Side-chain swaps in a minibinder for a C-type lectin domain-containing protein

The target is a C-type lectin domain-containing protein from Ovalentaria.

Target sequence: MQWSLYLLILMGQCCLFTCRLYEYHFIKENKSWSEAQTYCREKYTDLAKVFDMTDMSRLRNSTQNQGEAWIGLNNNTGGNRTWRWSLPGVEYIHNDSSWNLNGRYGTEPGPGNCGRKRDKLVDVSCHHPMWFICYDEKKKDNKKLYLIEEKKNWTQAQNYCRYNHTDLASGLDQVDGEEMKALITTTFSAWVGLFRDSWRWSDGSNSSFRYWDMELFNDEQSNKTCAMTLLNRSGKWSSDECDKEKPFFCYDDKLILIKENKTWKEALDYCRESHRGLVSITNLQEQGWVQDKAKNASSPFVWLGLRYSCTLDLWFWVNDKLVCYEKWSREGKTEDCGRAVGMMRGGQYEWVSQRDNETYNFVCFK

Starting binder sequence: GFTRKELIERLETAGTVLRAAIRSSAASIENFQKLIEEGSKKALEEAEETLERIKEHTKLINKILRVIASLIKQLEELQ

Co-folded model of the target and the binder:
């Protein structure tokens, strides 16, 4: 074998060190939703949660089965409706001034489950057809928002934006921003990516991702409070009675929140001694999965395996990964010796550089 | 000047980033080949973006190698 081939083989072996932070497992045994939940919690971590379409693809690829299977989403606890943004990774944070009638819209007991934008947000029936605004992460230098002058209900608009762009416009930064103001002055109202429901993930995840089947899912059926994926319909979701017995998906994550305050170096040493190391985040899905751990922290930040090298003038992951995905807070990136990175426990779970002698909770990669 | 311990720590960091850059470059080269084999207009546009990432990785690798050489020289001067 030539030297160039040896280098490619070594690179392939280095790629083998890229362990995923989570795995899906299909369980062919038929169980009720609660029995499936118990099984997953005993053998793995929990019933499957899904952060976005990448997670859906991984879940679908974990089996050849083409039937119905339980996932971890449920509406069987009777909780109040919670507002959510369609774009994964954007947390809903309420701001009365964004809503019409000084915040009276968007509260209980309002009739609408979807948000439209004119000057302000208004909750309306998700079935009403109207124009809508897509967000596109990859489009043009400065243009991220696109008005679509086709009347669609909210779900149709979401599907259009996810297929042709990235998603419906999401987050108050977009919806209350200057680009949105310019677009709305040419229309009277349009859908944005705002919706609410009472569906909750079994593991308490904040994931706002929904993938309901437009033909089969009926959110008005009060006795069907457990969600299933329809593998023969591209993994789209519907609901069923929780006592029905079905195969199911579990997930097994490799993340552990350590609720002890340690300096960055102490946290790194702890994770390397007890586990594999401090967590790295290389994509949107990993950010979402780590956020779900971080929300339970007892410190305002949790340490990540990200550190600044003032010798190289760059940020790096201590587990041999380059920084490509970033979630920096505004002005939170201080490039200085002795800096490491903490994820905020709340808000948008943004990254903030901190002096490495600060003490915080941290997330290990098991 | 840096102590011997500080120089060794800086070398370890440089090694970590070097491995990361090499792994990233290898992955980008493999993706570039797949995109060229596909050959669609969209795939060729992505191939151009991938080529730019490979060039960036190469610049980074060269910078890291210069830093490593400098750190080794400093360690030798402490002998």
């Amino acid at each position: 074998m030539q030297w160039s081939l040896y280098l490619l083989i070594l690179m392939g072996q280095c790629c083998l060190f890229t362990c995923r932070l989570y795995e899906y497992h299909f369980i062919k045994e038929n169980k009720s939703w609660s029995e499936a939940q118990t099984y997953c919690r005993e053998k793995y971590t929990d019933l499957a949660k899904v952060f976005d379409m990448t997670d859906m693809s991984r879940l679908r690829n974990s089996t050849q089965n083409q039937g119905e299977a339980w996932i971890g989403l449920n509406n069987n606890t009777g909780g109040n409706r919670t507002w959510r943004w369609s774009l994964p990774g954007v947390e809903y944070i309420h701001n009365d001034s964004s809503w019409n009638l000084n915040g009276r819209y968007g509260t209980e007991p309002g009739p609408g489950n979807c948000g439209r934008k004119r000057d302000k947000l208004v909750d309306v029936s998700c079935h009403h057809p109207m124009w809508f605004i897509c967000y596109d992460e990859k489009k043009k230098d400065n243009k991220k928002l696109y008005l679509i002058e086709e009347k669609k209900n909210w779900t149709q608009a979401q599907n259009y934006c996810r297929y042709n762009h990235t998603d419906l416009a999401s987050g108050l930064d977009q919806v209350d921003g200057e680009e949105m103001k310019a677009l709305i002055t040419t229309t009277f109202s349009a859908w944005v990516g705002l919706f609410r429901d009472s569906w909750r993930w079994s593991d308490g995840s904040n994931s706002s991702f929904r993938y309901w089947d437009m033909e089969l899912f009926n959110d008005e059926q009060s006795n069907k409070t457990c969600a299933m994926t329809l593998l023969n319909r591209s993994g789209k979701w519907s609901s069923d009675e929780c006592d029905k017995e079905k195969p199911f998906f579990c997930y097994d994550d490799k993340l552990i929140l350590i609720k002890e305050n340690k300096t960055w170096k102490e946290a790194l040493d702890y994770c390397r001694e007890s586990h594999r190391g401090l967590v790295s985040i290389t994509n949107l899905q990993e950010q979402g999965w780590v956020q779900d751990k971080a929300k339970n922290a007892s410190s305002p930040f949790v340490w990540l395996g990200l550190r600044y090298s003032c010798t190289l003038d760059l940020w790096f992951w201590v587990n041999d990964k380059l920084v490509c995905y970033e979630k920096w807070s505004r002005e939170g990136k201080t490039e200085d010796c002795g800096r490491a990175v903490g994820m905020m426990r709340g808000g948008q779970y943004e990254w903030v550089s901190q002096r490495d002698n600060e003490t915080y909770n941290f997330v290990c990669f098991k | 000047g840096f102590t011997r311990k500080e120089l060794i720590e800086r070398l370890e960091t440089a090694g970590t980033v070097l491995r990361a850059a090499i792994r990233s470059s290898a992955a980008s080269i493999e993706n570039f080949q797949k995109l060229i084999e596909e050959g669609s207009k969209k795939a060729l546009e992505e191939a151009e973006e991938t080529l730019e990432r490979i060039k960036e990785h190469t610049k980074l690798i060269n910078k890291i190698l210069r830093v490593i050489a400098s750190l080794i020289k400093q360690l030798e001067e402490l002998q």

All structures and outcomes here are model predictions, untested by experiment.

What happens when the binder takes A to V at position 20, in its first helix, and H to N at position 57, in its second? The pair ranks worse. V20 meets the same target residues as the alanine, D320, K321 and L322, while N57 gives up a faint touch on L322. Binder T16 loses target F316 and V318, and binder A21 loses L322. Valine may crowd the site, though neither swap is tested alone.

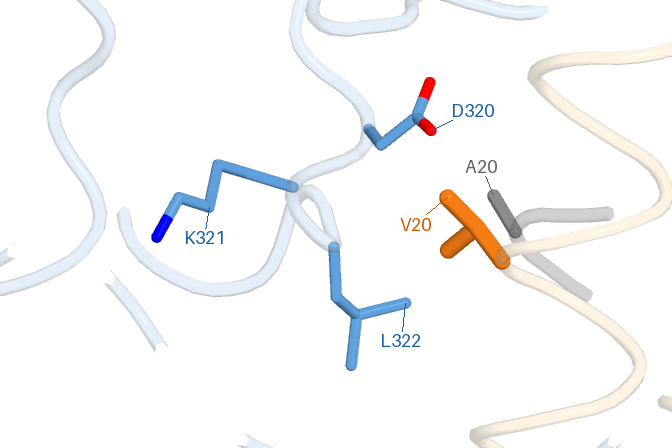
A to V at binder position 20 beside target D320, K321 and L322, with the old side chain gray, the new one orange and target residues blue. Here and below, any dashes link polar atoms that lie close in one sampled model; the text counts only contacts that most of the models share.

How does R to Q at position 19, in the first helix, fare? Predicted affinity falls. The arginine lies against target D320 and forms a salt bridge with it. Glutamine offers only a hydrogen bond, and the binder shifts, suggesting that the charge pairing helps hold it in place.

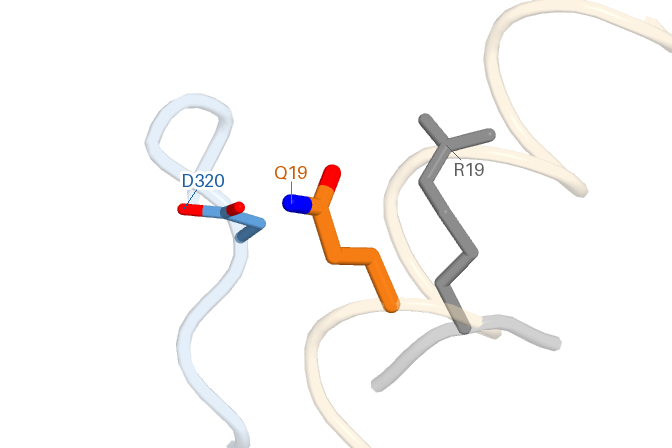
R to Q at binder position 19, with target D320.

What about T to I at position 16, a turn earlier? This is predicted to be harmless, with no clear gain. Both branched side chains rest on target F316, V318 and D320, so the threonine hydroxyl seems dispensable. Binder R23 also reaches target C15, but the parent sequence stays unchanged.

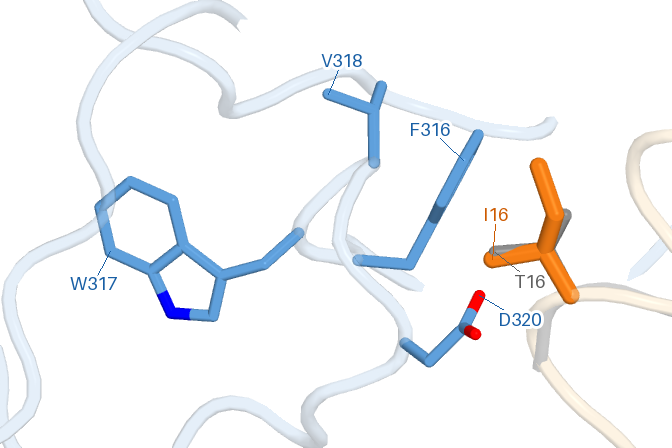
T to I at binder position 16, with target F316, V318 and D320.

Does K to R at position 34, later in that helix, matter? It ranks about the same and is not kept. The charge is preserved, and neither side chain makes lasting contact with the target.

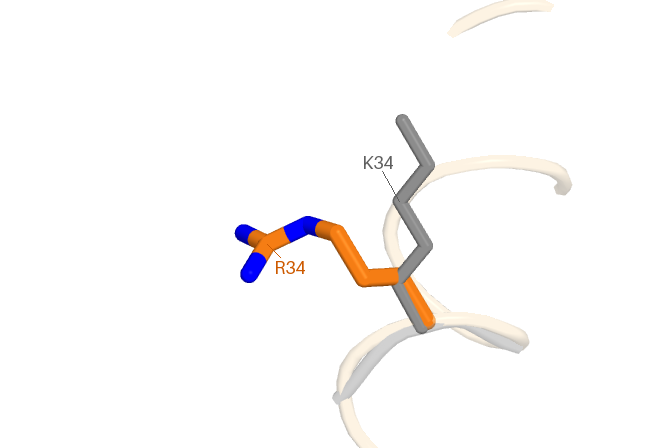
K to R at binder position 34, with no target residue near enough to draw.

What comes of R to L at position 19, I to L at position 22 and R to M at position 23? The predicted effect is strongly negative. Both first-helix arginines lose their salt bridges to target D320, although L19 still touches it. Position 22 leaves target M11, position 23 leaves target C14, and the binder moves. Removing both charges beside an aspartate is a plausible cause, consistent with the earlier swap at position 19.

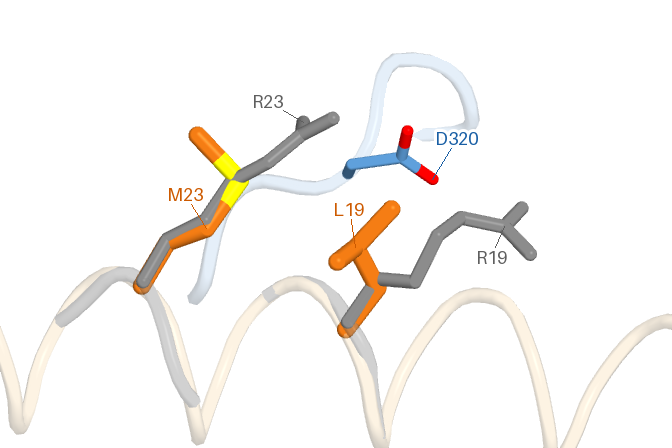
R to M at binder position 23 and R to L at position 19, with target D320.

How does A to M at position 20 do alone? It ranks far worse. The alanine nestles against target D320, K321 and L322, whereas the methionine variant cannot be placed reliably. There is probably too little room for a long side chain.

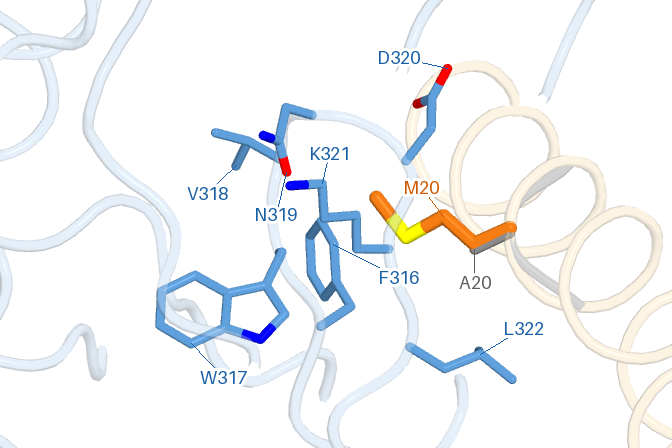
A to M at binder position 20, overlaid on the parent's pose near target D320, K321 and L322.

What follows from E to W at position 30 and N to L at position 31? Predicted affinity rises, and this becomes the parent sequence. Neither original first-helix residue holds a contact. In a shifted pose, W30 lies against target W3, M11 and F17, and L31 against L8 and M11. Binder K34 and L35 also reach target L8, and binder E38 reaches L5. Covering this greasy stretch of the target likely explains the gain, which belongs to the pair.

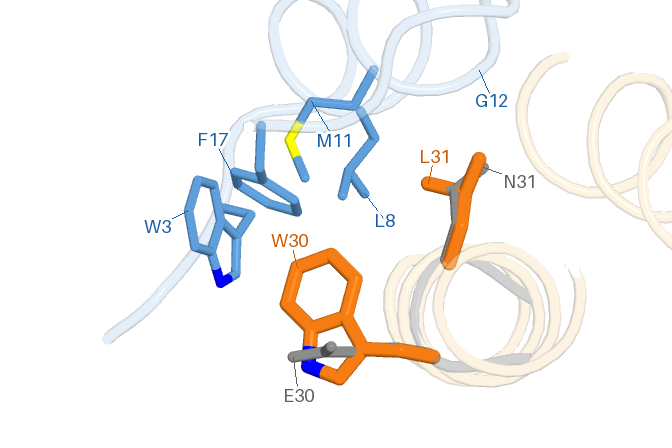
E to W at binder position 30 and N to L at position 31, with target W3, L8, M11 and F17.

What if V to L at position 17 joins two second-helix swaps, L to K at position 60 and K to R at position 63? The result is far inferior by the score, and no dependable binding arrangement emerges. In the parent, V17 sits among target L312, L314 and F316, L60 contacts target L322, and K63 hydrogen-bonds to the L312 backbone. Extra bulk or a new charge could upset this nonpolar patch.

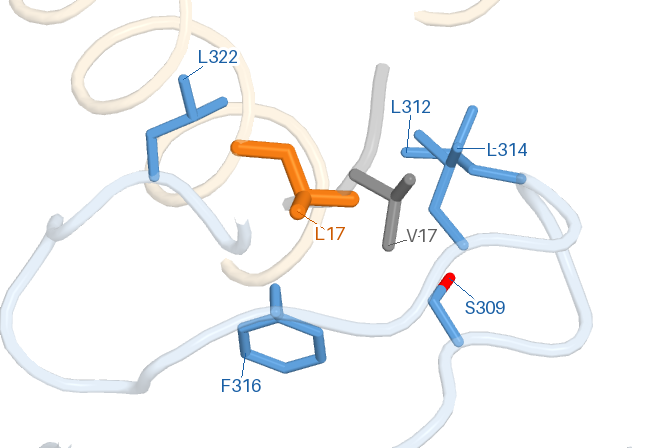
V to L at binder position 17, with target L312, L314 and F316.

How does A to M at position 20 behave in the current parent? It is again predicted to be very harmful, leaving the binder's placement uncertain. Even with W30 and L31 present, the site against target D320, K321 and L322 appears too tight for methionine.

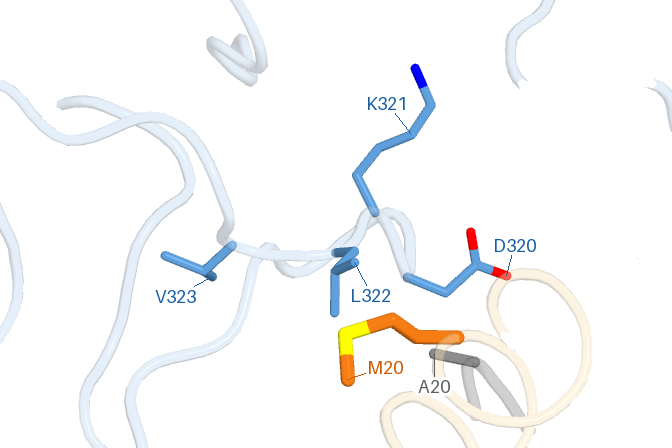
A to M at binder position 20, with target D320, K321 and L322.

What does S to E at position 24, in the first helix, bring? The predicted effect is positive, and the swap is carried forward. Serine touches only target L322. Glutamate keeps that contact, adds C15 and L16, and hydrogen-bonds to the backbone of L16 and F17. Its reach and its ability to accept bonds from backbone amides probably anchor this loop. As the pose adjusts, binder W30 trades target W3 and F17 for Y6, while binder R23 gains F17 and L31 gains L16.

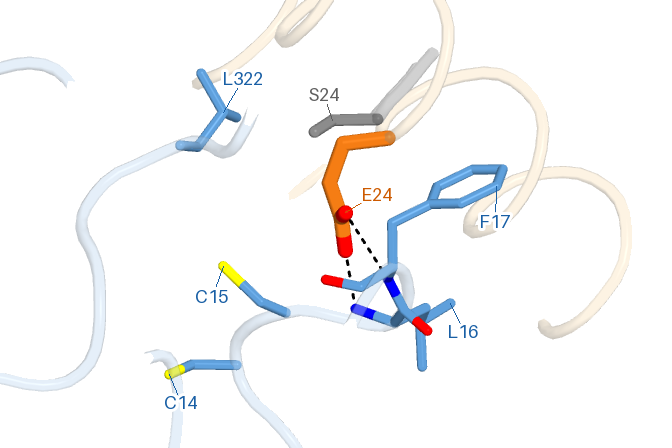
S to E at binder position 24, with target C15, L16, F17 and L322.

How do E to G at position 24, E to D at position 37 and E to K at position 46 fare together? The round ranks worse. Glycine loses all of E24's contacts, and position 37 stays clear of the target. In the second helix, K46 still touches target M11 but loses a hydrogen bond to the G12 backbone, and a salt bridge with target K138 becomes a meeting of like charges. Either change could account for the decline.

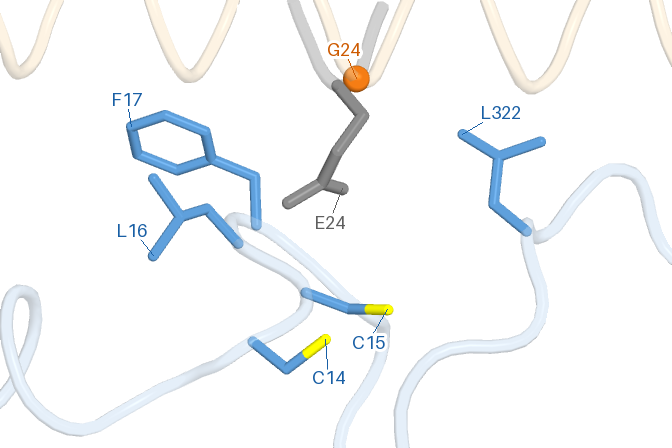
E to G at binder position 24, with target C15, L16, F17 and L322.

What about T to R at position 16, V to M at position 17 and R to H at position 23? Predicted affinity falls. R16 gains a salt bridge to target D320, but binder R19 loses its own, and binder A20 leaves D320 and K321. M17 keeps target L314 and F316 while dropping L312. H23 stays against target F17 and removes a like-charge encounter with K321. The losses seem to outweigh the gains.

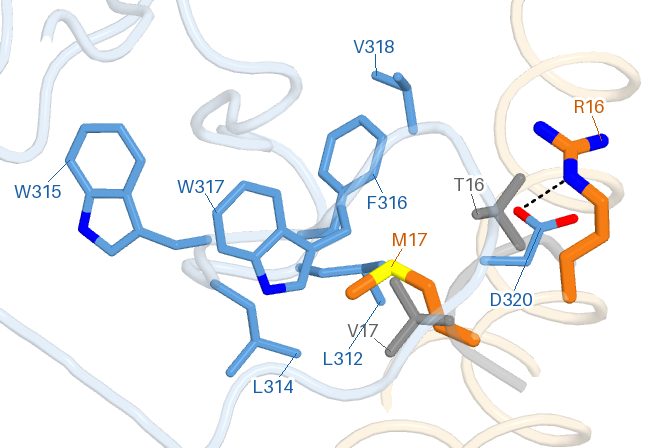
V to M at binder position 17 and T to R at position 16, with target L312, L314, F316 and D320.

Where do A to D at position 20, E to Q at position 24 and E to Y at position 37 lead? They are predicted to be very harmful, and the complex cannot be modelled with confidence. D20 would put a negative charge into the tight spot beside target D320. Q24 may accept the target's backbone hydrogen bonds less well, while position 37 has no contact to lose. Their separate shares are unknown.

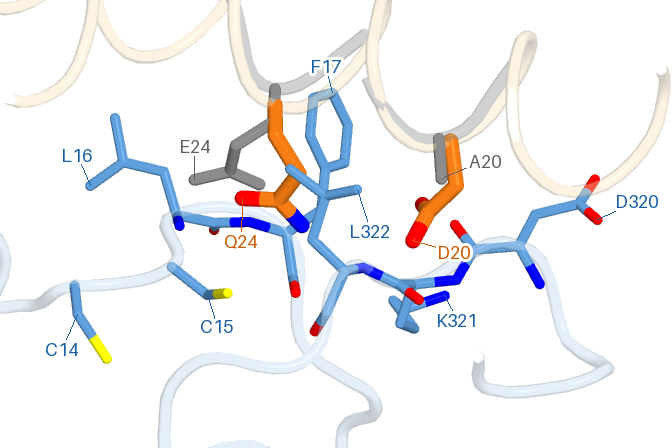
E to Q at binder position 24 and A to D at position 20, overlaid on the parent's pose near target L16, F17, D320 and K321.

What is the effect of L to D at position 31, E to D at position 49 and L to F at position 60? The variant ranks far worse, with no trustworthy pose. Aspartate replaces a leucine that rests on target L10 and L16, a poor chemical match. In the second helix, the shorter D49 might miss its salt bridge to target K138, and F60 adds bulk where leucine only grazes target L314 and L322.

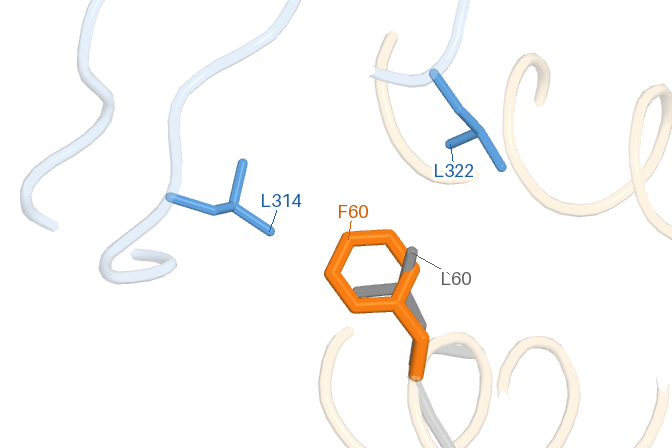
L to F at binder position 60, overlaid on the parent's pose near target L314 and L322.

How do A to V at position 14, V to A at position 17 and E to Y at position 49 perform? Predicted affinity falls sharply. V14 makes fuller contact with target L312, but A17 merely brushes that residue and loses L314 and F316. Y49 gives up the salt bridge to target K138 for glancing contact with Q13 and C14. An underfilled hydrophobic patch is one likely contributor.

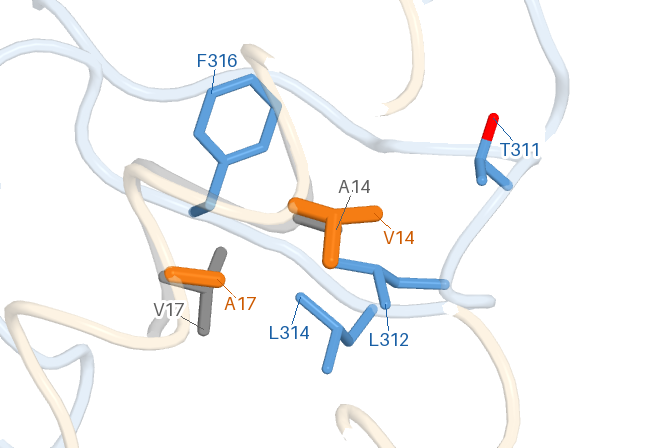
V to A at binder position 17 and A to V at position 14, with target L312, L314 and F316.

What happens with R to N at position 10, T to I at position 16 and I to V at position 64? The combination is superior by the score and is kept. N10 retains the hydrogen bond to target T311 and now rests against it, while I16 touches target D320 as threonine does. In the second helix, V64 sits more firmly on target L312. Binder A14 and L71 gain L312 and T311 respectively, although some contacts with target L322 and W3 disappear. Shorter side chains at positions 10 and 64 may let this loop approach more closely, but the round isolates no single swap.

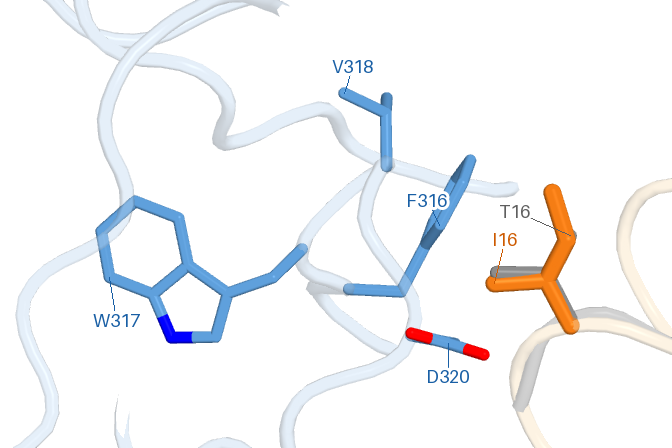
T to I at binder position 16, with target F316, V318 and D320.

Which design ranks best overall? This one does, far ahead of the start and with a confidently predicted interface. It carries N10, I16, E24, W30, L31 and V64.

Final binder sequence: GFTRKELIENLETAGIVLRAAIRESAASIWLFQKLIEEGSKKALEEAEETLERIKEHTKLINKVLRVIASLIKQLEELQ

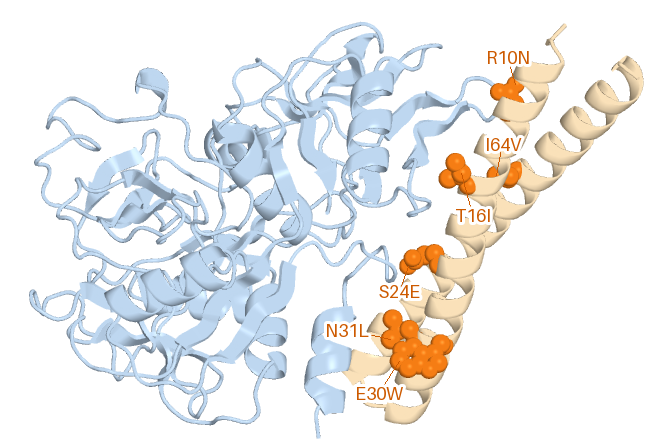
The final complex, with the target pale blue, the binder pale orange and side chains that differ from the start as orange spheres.

What does this target want from a binder? The predictions favor a small alanine at position 20, with R19 and R23 pairing with target D320. They favor E24 for bonding to the backbone of target L16 and F17, and the hydrophobic pair W30 and L31 against target W3, Y6, L10 and L16. V17 fits target L312, L314 and F316, with compact N10 and V64 nearby at T311 and L312. Position 16 accepts threonine or isoleucine.

The clearest things to avoid are bulk at position 20 and loss of the charge at position 19. On the less certain evidence of combined swaps, the predictions also disfavor resizing V17, replacing E24, putting charges at positions 31 or 60, and changing the glutamates at positions 46 and 49.